An antibody Fv against the heme-degrading monooxygenase HmoA

The Fv covered a patch of HmoA from Streptosporangiales made of exposed strands, their adjoining loops and a helical flank, where hydrophobic side chains lay among charged ones. All structures and binding effects here were model predictions, and experiments might show something different.

Target sequence: MSVRMMLFSFVDPEREQEFEAAFSKVRERVATMPGHIRDELLRLEGVSGSYVLISEWEKREQFTEWLESPAHDSMTAEMRPYFVRPSEMRFYSLRVPSSRG

Starting Fv: VH: DVQLQESGPSLVKPSQTLSLTCSVTGDPDSIKALSWIRKFPGNRLEYMGYVDLYDRTFYNPSLKSRISITRDTSKNQYYLDLNSVTTEDTATYYCANDWLDYWGQGTLVTVSA VL: DIVLTQSPATLSVTPGNSVSLSCRASQSVVKMLHWYQQKSHESPRLLIKYTSTLESGIPSRFRGRGRGTRFRLSINSVETEDFGMYFCQQSIRLLQTFGGGTKLEIK

The two are predicted to dock like this:
């Protein structure tokens, strides 16, 4: 079953455009990983610097193998300067998929 | 090199507000968010919350109705206010960056009648 | 809340022997598990971040390992300066939590 990883991130509000550009580059690299499906970056409406990154994977184990690998650190390095504190990570299982095609 | 130093009263009476200051010296710009942590008698550590340079906050839900964390950028100071204290709030209080790799020396606050 | 359970509560050891301390999480913290040492009258000192990465200036006799919900801190050939409290801490959630600690004391 596919899983969603949600990363609640706290970014310097003055560097949002730089962070979003960095995310786009990192997303292209992560897209090559086994089991990766898609990434989306959302900003909390009305609150600068508050983001959620939604990453979809075929299996949680594929995500955790990548997260724990040296490749993760090099692939995501471009995003890290923008965080002002550790992000919160949560995993969600897809229970009710979309019925529309 | 960043240095953190807690200051404030060492004795507070029940029902009063505990107010502490964390002063940041050395490299204050390296602190993007400031956290408060306390250590109870018996060695239990509790994360209390943070404030960042844009006044975004997080508070431990167990303290949410009583806690306020604020800052004064012009003084490189951060503040903890804990309302309506009881003897169960007796602890050593630390400030730290939110990555928790730089800590102040800690200050013991006793809540006693 | 993610509860971290440390065992044993107290560990008595003769200097020169090796020890291992346990930390269990109530749910997976992936690798976001960190270890601190606190000696009497001192602030906590970060030893190991992200399960196994040694902080700068920490002796190589300290080693961390684990994943998910089970983690260990090992100290090879304990020295007299190593006695004190050891705490694990998770950062996978906004509400960061600490284990109850293991006291390492001289036998």
């Amino acid at each position: 079953m596919s899983v969603r990883m949600m990363l609640f991130s706290f970014v310097d509000p003055e560097r949002e455009q730089e962070f979003e550009a960095a995310f786009s580059k990192v997303r292209e690299r992560v897209a090559t990983m086994p089991g990766h499906i898609r990434d989306e970056l959302l900003r909390l409406e009305g609150v600068s610097g508050s983001y959620v990154l939604i990453s979809e994977w075929e299996k949680r184990e594929q995500f955790t193998e990548w997260l724990e690998s040296p490749a993760h650190d090099s692939m995501t390095a471009e995003m890290r300067p923008y965080f002002v504190r550790p992000s919160e990570m949560r995993f969600y299982s897809l229970r009710v998929p979309s019925s529309r095609g | 090199d960043v240095q953190l130093q807690e200051s404030g009263p060492s004795l507070v009476k029940p029902s009063q507000t505990l107010s502490l200051t964390c002063s940041v010296t050395g490299d204050p710009d390296s602190i993007k968010a400031l956290s408060w942590i306390r250590k109870f008698p018996g060695n239990r550590l509790e994360y209390m919350g943070y404030v960042d340079l844009y006044d975004r906050t997080f508070y431990n839900p167990s303290l949410k109705s009583r806690i306020s964390i604020t800052r004064d950028t012009s003084k490189n100071q951060y503040y903890l206010d804990l309302n309506s204290v009881t003897t169960e709030d007796t602890a050593t209080y630390y400030c730290a960056n939110d990555w928790l790799d730089y800590w102040g020396q800690g200050t013991l606050v006793t809540v006693s009648a | 809340d993610i509860v971290l359970t440390q065992s044993p509560a107290t560990l008595s050891v003769t200097p020169g022997n090796s020890v291992s301390l346990s930390c269990r999480a109530s749910q997976s913290v992936v690798k976001m598990l960190h270890w601190y040492q606190q000696k009497s009258h001192e602030s906590p000192r970060l030893l190991i971040k992200y399960t196994s990465t040694l902080e700068s200036g920490i002796p190589s006799r300290f080693r961390g390992r684990g994943r998910g919900t089970r983690f260990r801190l090992s100290i090879n050939s304990v020295e007299t300066e190593d006695f004190g409290m050891y705490f694990c801490q998770q950062s996978i959630r906004l509400l960061q939590t600490f284990g109850g600690g293991t006291k390492l004391e001289i036998k």

Residues are numbered sequentially along each chain, with HC and LC marking the antibody's heavy and light chains. At the outset, the HC met the target's loops around Pro13 and Arg85, while the LC lay along the target's Glu88 to Phe91 strand and reached its helical Leu67, Glu68 and Asp73. Each mutant was compared with the reference, the best design up to that point.

The first swap, LC S91D, replaced a CDR-L3 serine that grazed the target's Pro86 and Ser87. It was predicted to bind better and became the reference. The aspartate packed against Pro86, and HC Trp99 gained contact with the target's Val84, suggesting that this loop sat more snugly.

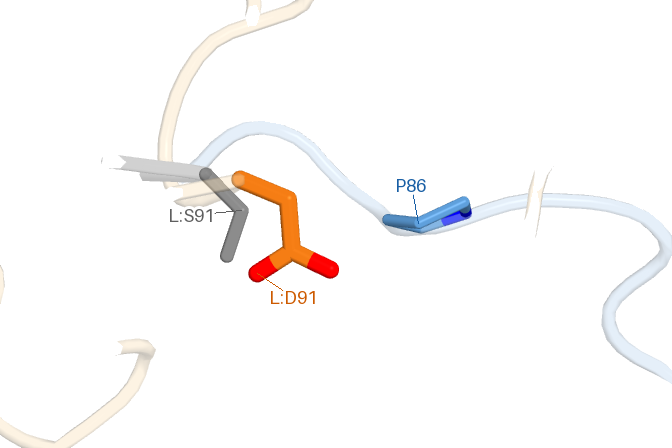
LC S91D beside target Pro86, with the old side chain gray, the new one orange and the target blue. In every panel, a dashed line is a polar contact in that particular model; the text follows the consensus of the predictions, so the two can differ.

LC I92L altered the next residue, which packed on the target's Met89 and shared a backbone hydrogen bond with it. The mutant was predicted to bind far worse, and no reliable pose emerged. Leucine branches farther from the backbone than isoleucine, so shape may have mattered in this strand-like pairing.

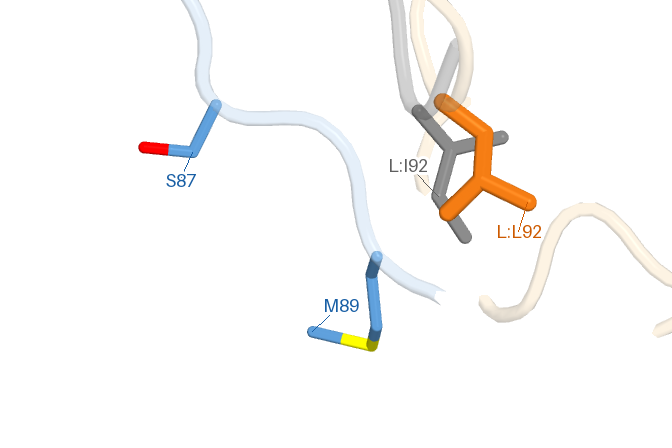
LC I92L with target Ser87 and Met89.

HC L53F enlarged a CDR-H2 residue with no persistent target contact. Predicted binding stayed about the same. The phenylalanine found no partner either.

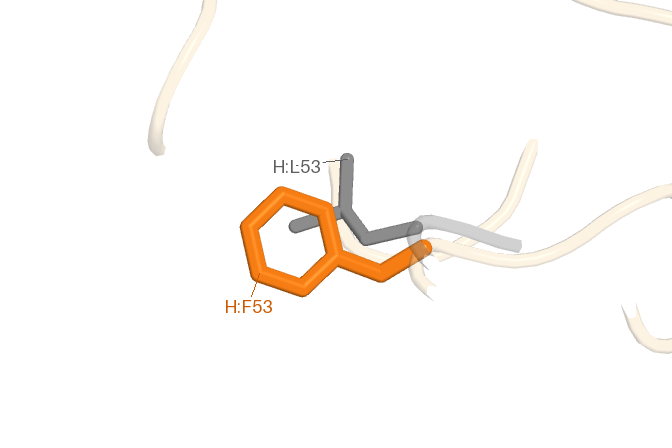
HC L53F, with no target residue close enough to draw.

LC I92T returned to the isoleucine against the target's Met89. It was expected to hurt badly, and the complex could not be placed with confidence. Threonine keeps the early branch but is smaller and polar, so the site probably needed both isoleucine's shape and its hydrophobic bulk.

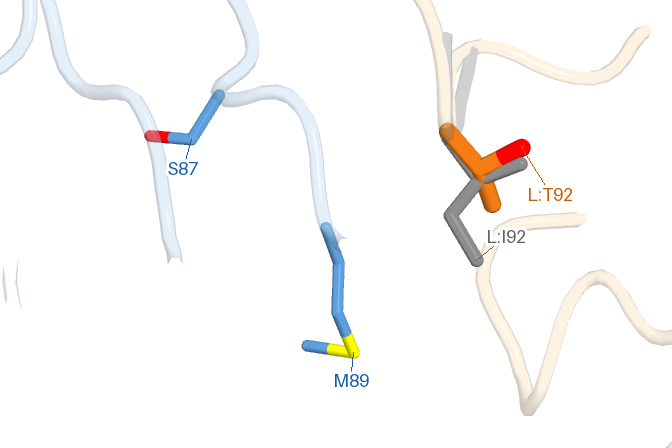
LC I92T overlaid on the reference pose, near target Ser87 and Met89.

HC R56H replaced a CDR-H2 arginine that hydrogen-bonded to the target's Ser50 and the backbone of its Ser48. The mutant was predicted to bind about as well. Histidine gave up those bonds and leaned on the target's Phe10, perhaps an even trade.

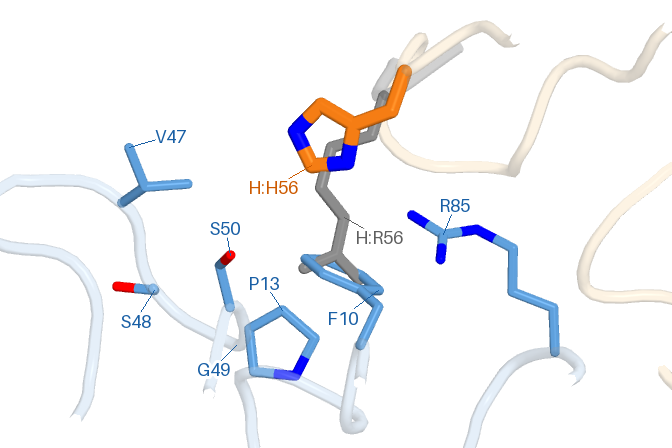
HC R56H among target Phe10, Pro13, Val47 to Ser50 and Arg85.

HC D52K reversed the charge of a CDR-H2 aspartate that had no steady hold on the target. It was predicted to bind much worse, with no dependable pose. A long, positive side chain may have been a poor neighbor for the target's hydrophobic Phe10 and Val84 and its positive Arg85.

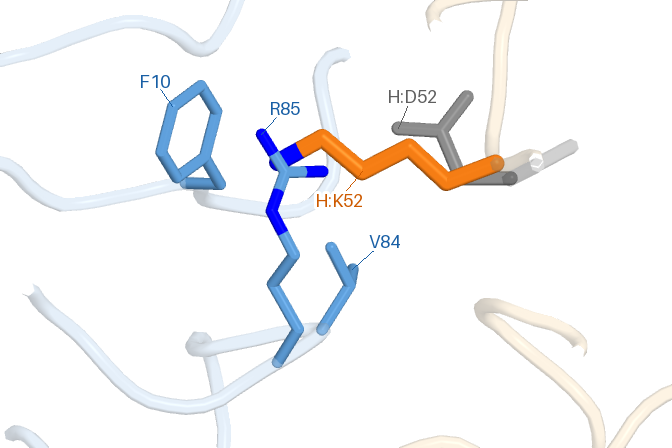
HC D52K overlaid on the reference pose, near target Phe10, Val84 and Arg85.

LC Y50N shrank a CDR-L2 tyrosine that lacked lasting target contacts. The swap was expected to hurt. Asparagine made none either, and although HC Arg56 lost its bond to the target's Ser50, the contacts offered no clear explanation.

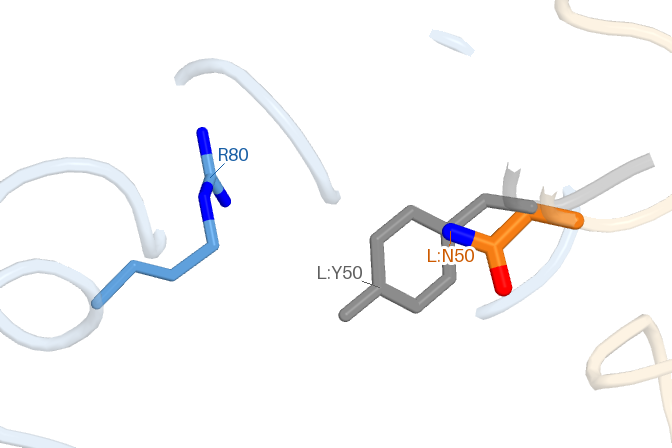
LC Y50N near target Arg80.

LC Y50I put a branched hydrophobic residue in place of the same tyrosine. This mutant was predicted to bind far worse and had no trustworthy pose. With both replacements faring poorly, the ring may have been supporting the antibody's own loops.

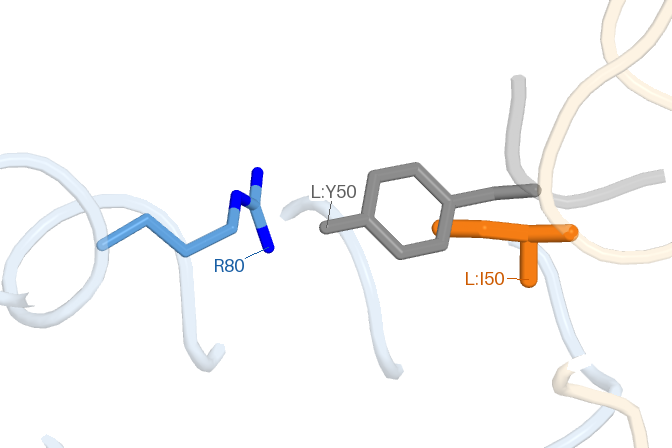
LC Y50I near target Arg80.

HC S30K lengthened a CDR-H1 serine that stood clear of the target. It was predicted to bind far better and joined LC S91D in the reference. The lysine made no steady contact, so the gain had no direct explanation. Longer-range attraction to the target's acidic Asp12 and Glu14 was one possibility.

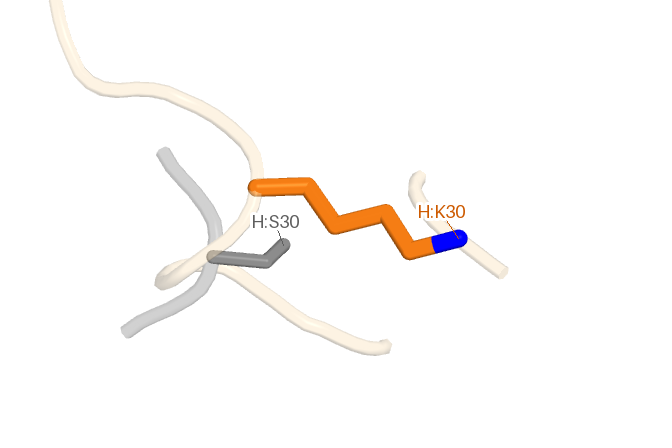
HC S30K, with no target residue within drawing range.

LC I92L was tried again on this new reference, where isoleucine still paired with the target's Met89. Once more it was expected to hurt greatly. This time leucine kept both the backbone bond and the packing, so the contacts did not account for the loss. A subtler preference for isoleucine's shape seemed likely.

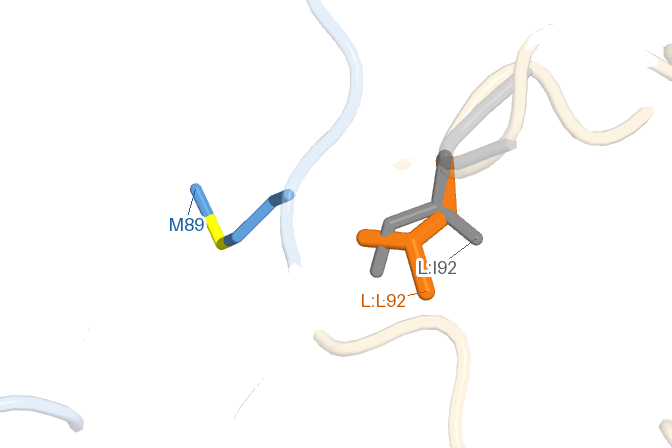
LC I92L against target Met89.

LC S28Q changed a CDR-L1 serine that just brushed the target's Arg60. Predicted binding was essentially unchanged. Glutamine formed no lasting contact, as might be expected at the rim of the site.

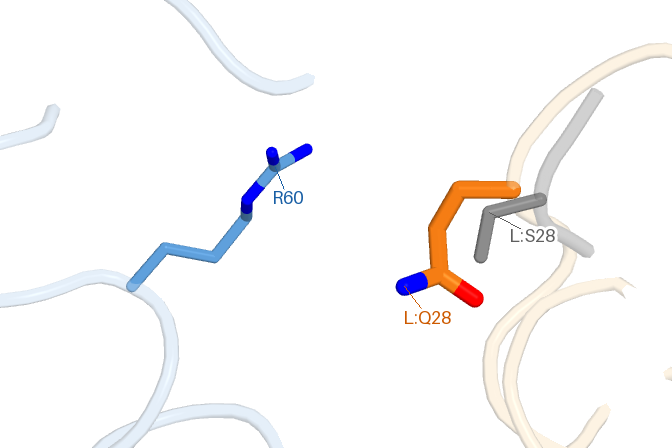
LC S28Q near target Arg60.

HC D52I revisited the CDR-H2 aspartate, which now skimmed the target's Val84. The swap was expected to help and was carried forward. Isoleucine packed on the target's Phe10 and HC Leu53 reached its Asp12, while HC Arg56 lost bonds to its Gly49 and Ser50. An uncharged, hydrophobic side chain probably suited the exposed phenyl ring better.

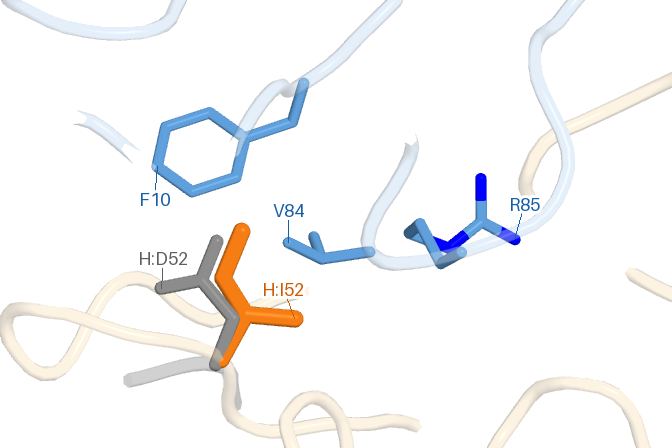
HC D52I with target Phe10, Val84 and Arg85.

HC I52T made that new contact with the target's Phe10 smaller and more polar. The mutant was predicted to bind much worse. Threonine touched both Phe10 and Val84, but HC Trp99 lost a hydrogen bond to the Val84 backbone and HC Leu53 left the target's Asp12. Proximity alone apparently could not replace hydrophobic bulk.

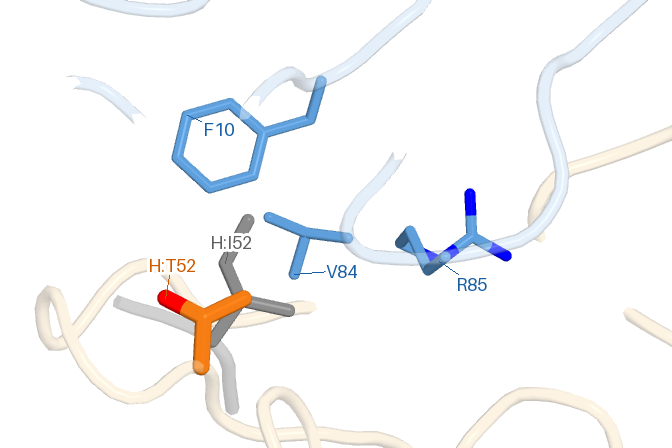
HC I52T with target Phe10, Val84 and Arg85.

HC W99Q removed the CDR-H3 tryptophan that lay across the target's Phe83, Val84, Arg85 and Pro86 and bonded to the Val84 backbone. It was expected to hurt severely, and no convincing pose remained. Glutamine can donate a hydrogen bond, but presumably could not stand in for the broad indole face.

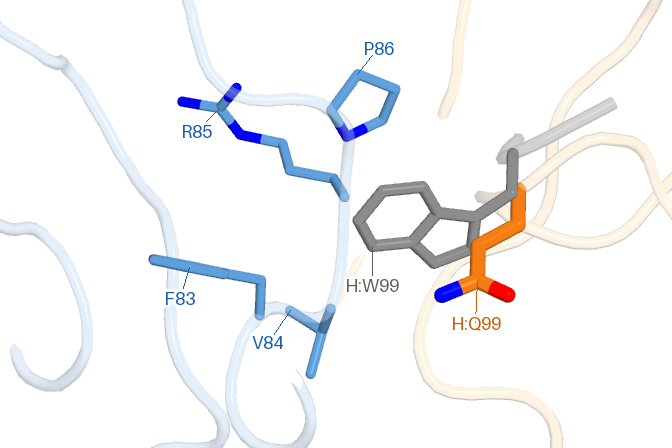
HC W99Q beside the target loop from Phe83 to Pro86.

HC Y54V trimmed a CDR-H2 tyrosine resting on the target's Pro13. It was predicted to bind much as before. Valine touched the target's Phe10 instead, so one nonpolar contact may have substituted for another.

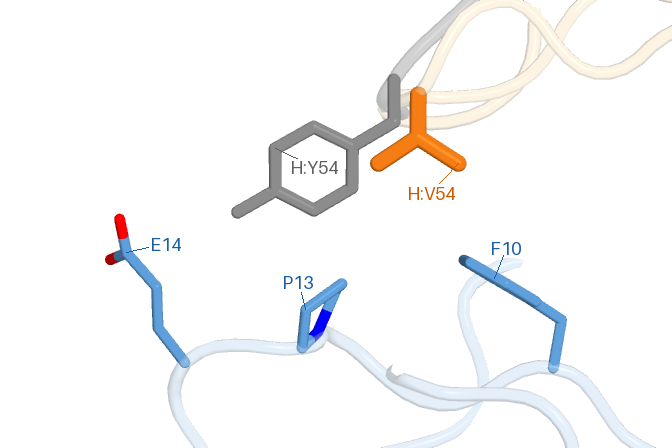
HC Y54V near target Phe10, Pro13 and Glu14.

LC D91N neutralized the aspartate packed against the target's Pro86. It was expected to make little difference. Asparagine kept the contact, suggesting that the charge was dispensable.

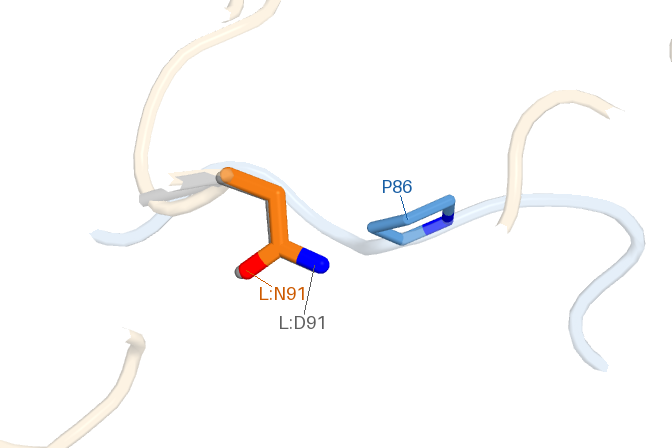
LC D91N beside target Pro86.

LC D91S restored the original serine in place of that same aspartate. Predicted binding again held about level, and the reference kept aspartate. Serine now packed on the target's Pro86 too, so the early benefit of aspartate seemed to depend on the surrounding sequence.

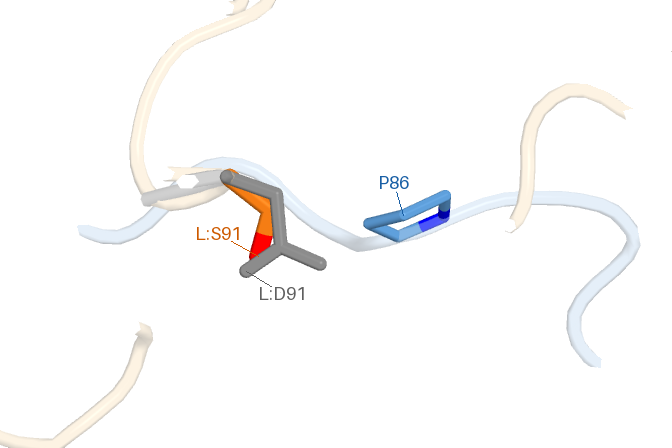
LC D91S beside target Pro86.

HC D98G stripped the side chain from a CDR-H3 aspartate that packed and formed a salt bridge with the target's Arg85. The mutant was predicted to bind about equally well. Glycine only grazed the loop, and HC Trp99 lost its backbone bond. However, LC Arg93 gained a salt bridge to the target's Glu88 and LC Leu94 reached its Phe10, which may have compensated.

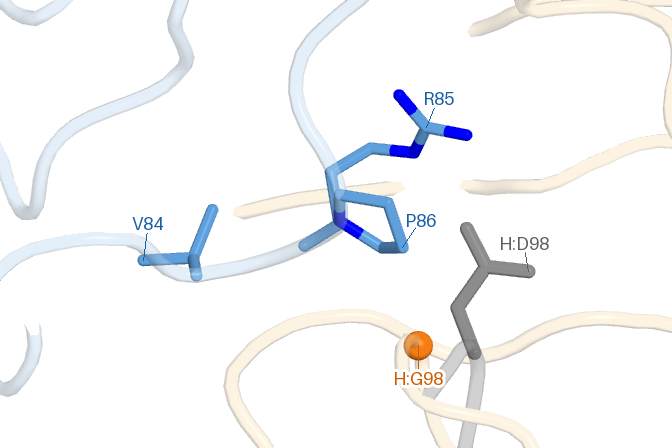
HC D98G near target Val84, Arg85 and Pro86.

The best design overall carried HC S30K/D52I and LC S91D. It had a confidently modelled interface and was predicted to bind far better than the starting Fv.

Final Fv: VH: DVQLQESGPSLVKPSQTLSLTCSVTGDPDKIKALSWIRKFPGNRLEYMGYVILYDRTFYNPSLKSRISITRDTSKNQYYLDLNSVTTEDTATYYCANDWLDYWGQGTLVTVSA VL: DIVLTQSPATLSVTPGNSVSLSCRASQSVVKMLHWYQQKSHESPRLLIKYTSTLESGIPSRFRGRGRGTRFRLSINSVETEDFGMYFCQQDIRLLQTFGGGTKLEIK

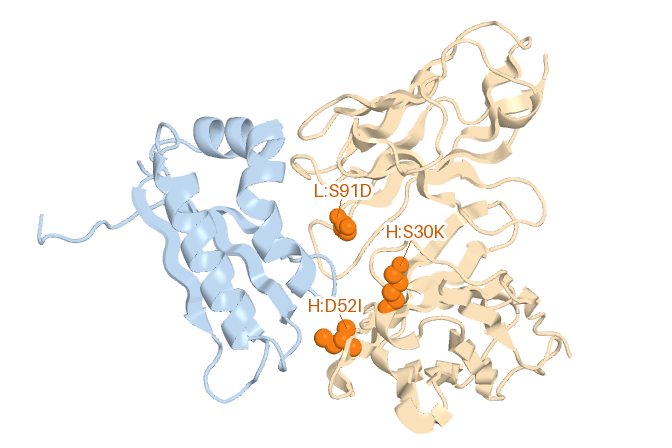
The whole final complex, with the target pale blue, the Fv pale orange and side chains that differ from the start as orange spheres.

On this target, the predictions favored well-shaped hydrophobic side chains at the core: tryptophan at HC 99 across the target's Phe83 to Pro86 loop, isoleucine at LC 92 paired with its Met89, and isoleucine at HC 52 against its Phe10. They also favored lysine at HC 30 and tyrosine at LC 50, though neither steadily touched the target. Salt bridges from HC Lys32, LC Lys31 and LC Arg67 to the target's Asp12, Asp73 and Glu68, respectively, bordered the final interface but were never tested by a swap.

The predictions left room for variation at HC 53, 54, 56 and 98 and at LC 28, and accepted any of the small polar residues tried at LC 91 in the later background. They argued against charged or small polar residues at HC 52, losing the rings of HC Trp99 or LC Tyr50, and even a change as mild as leucine at LC 92.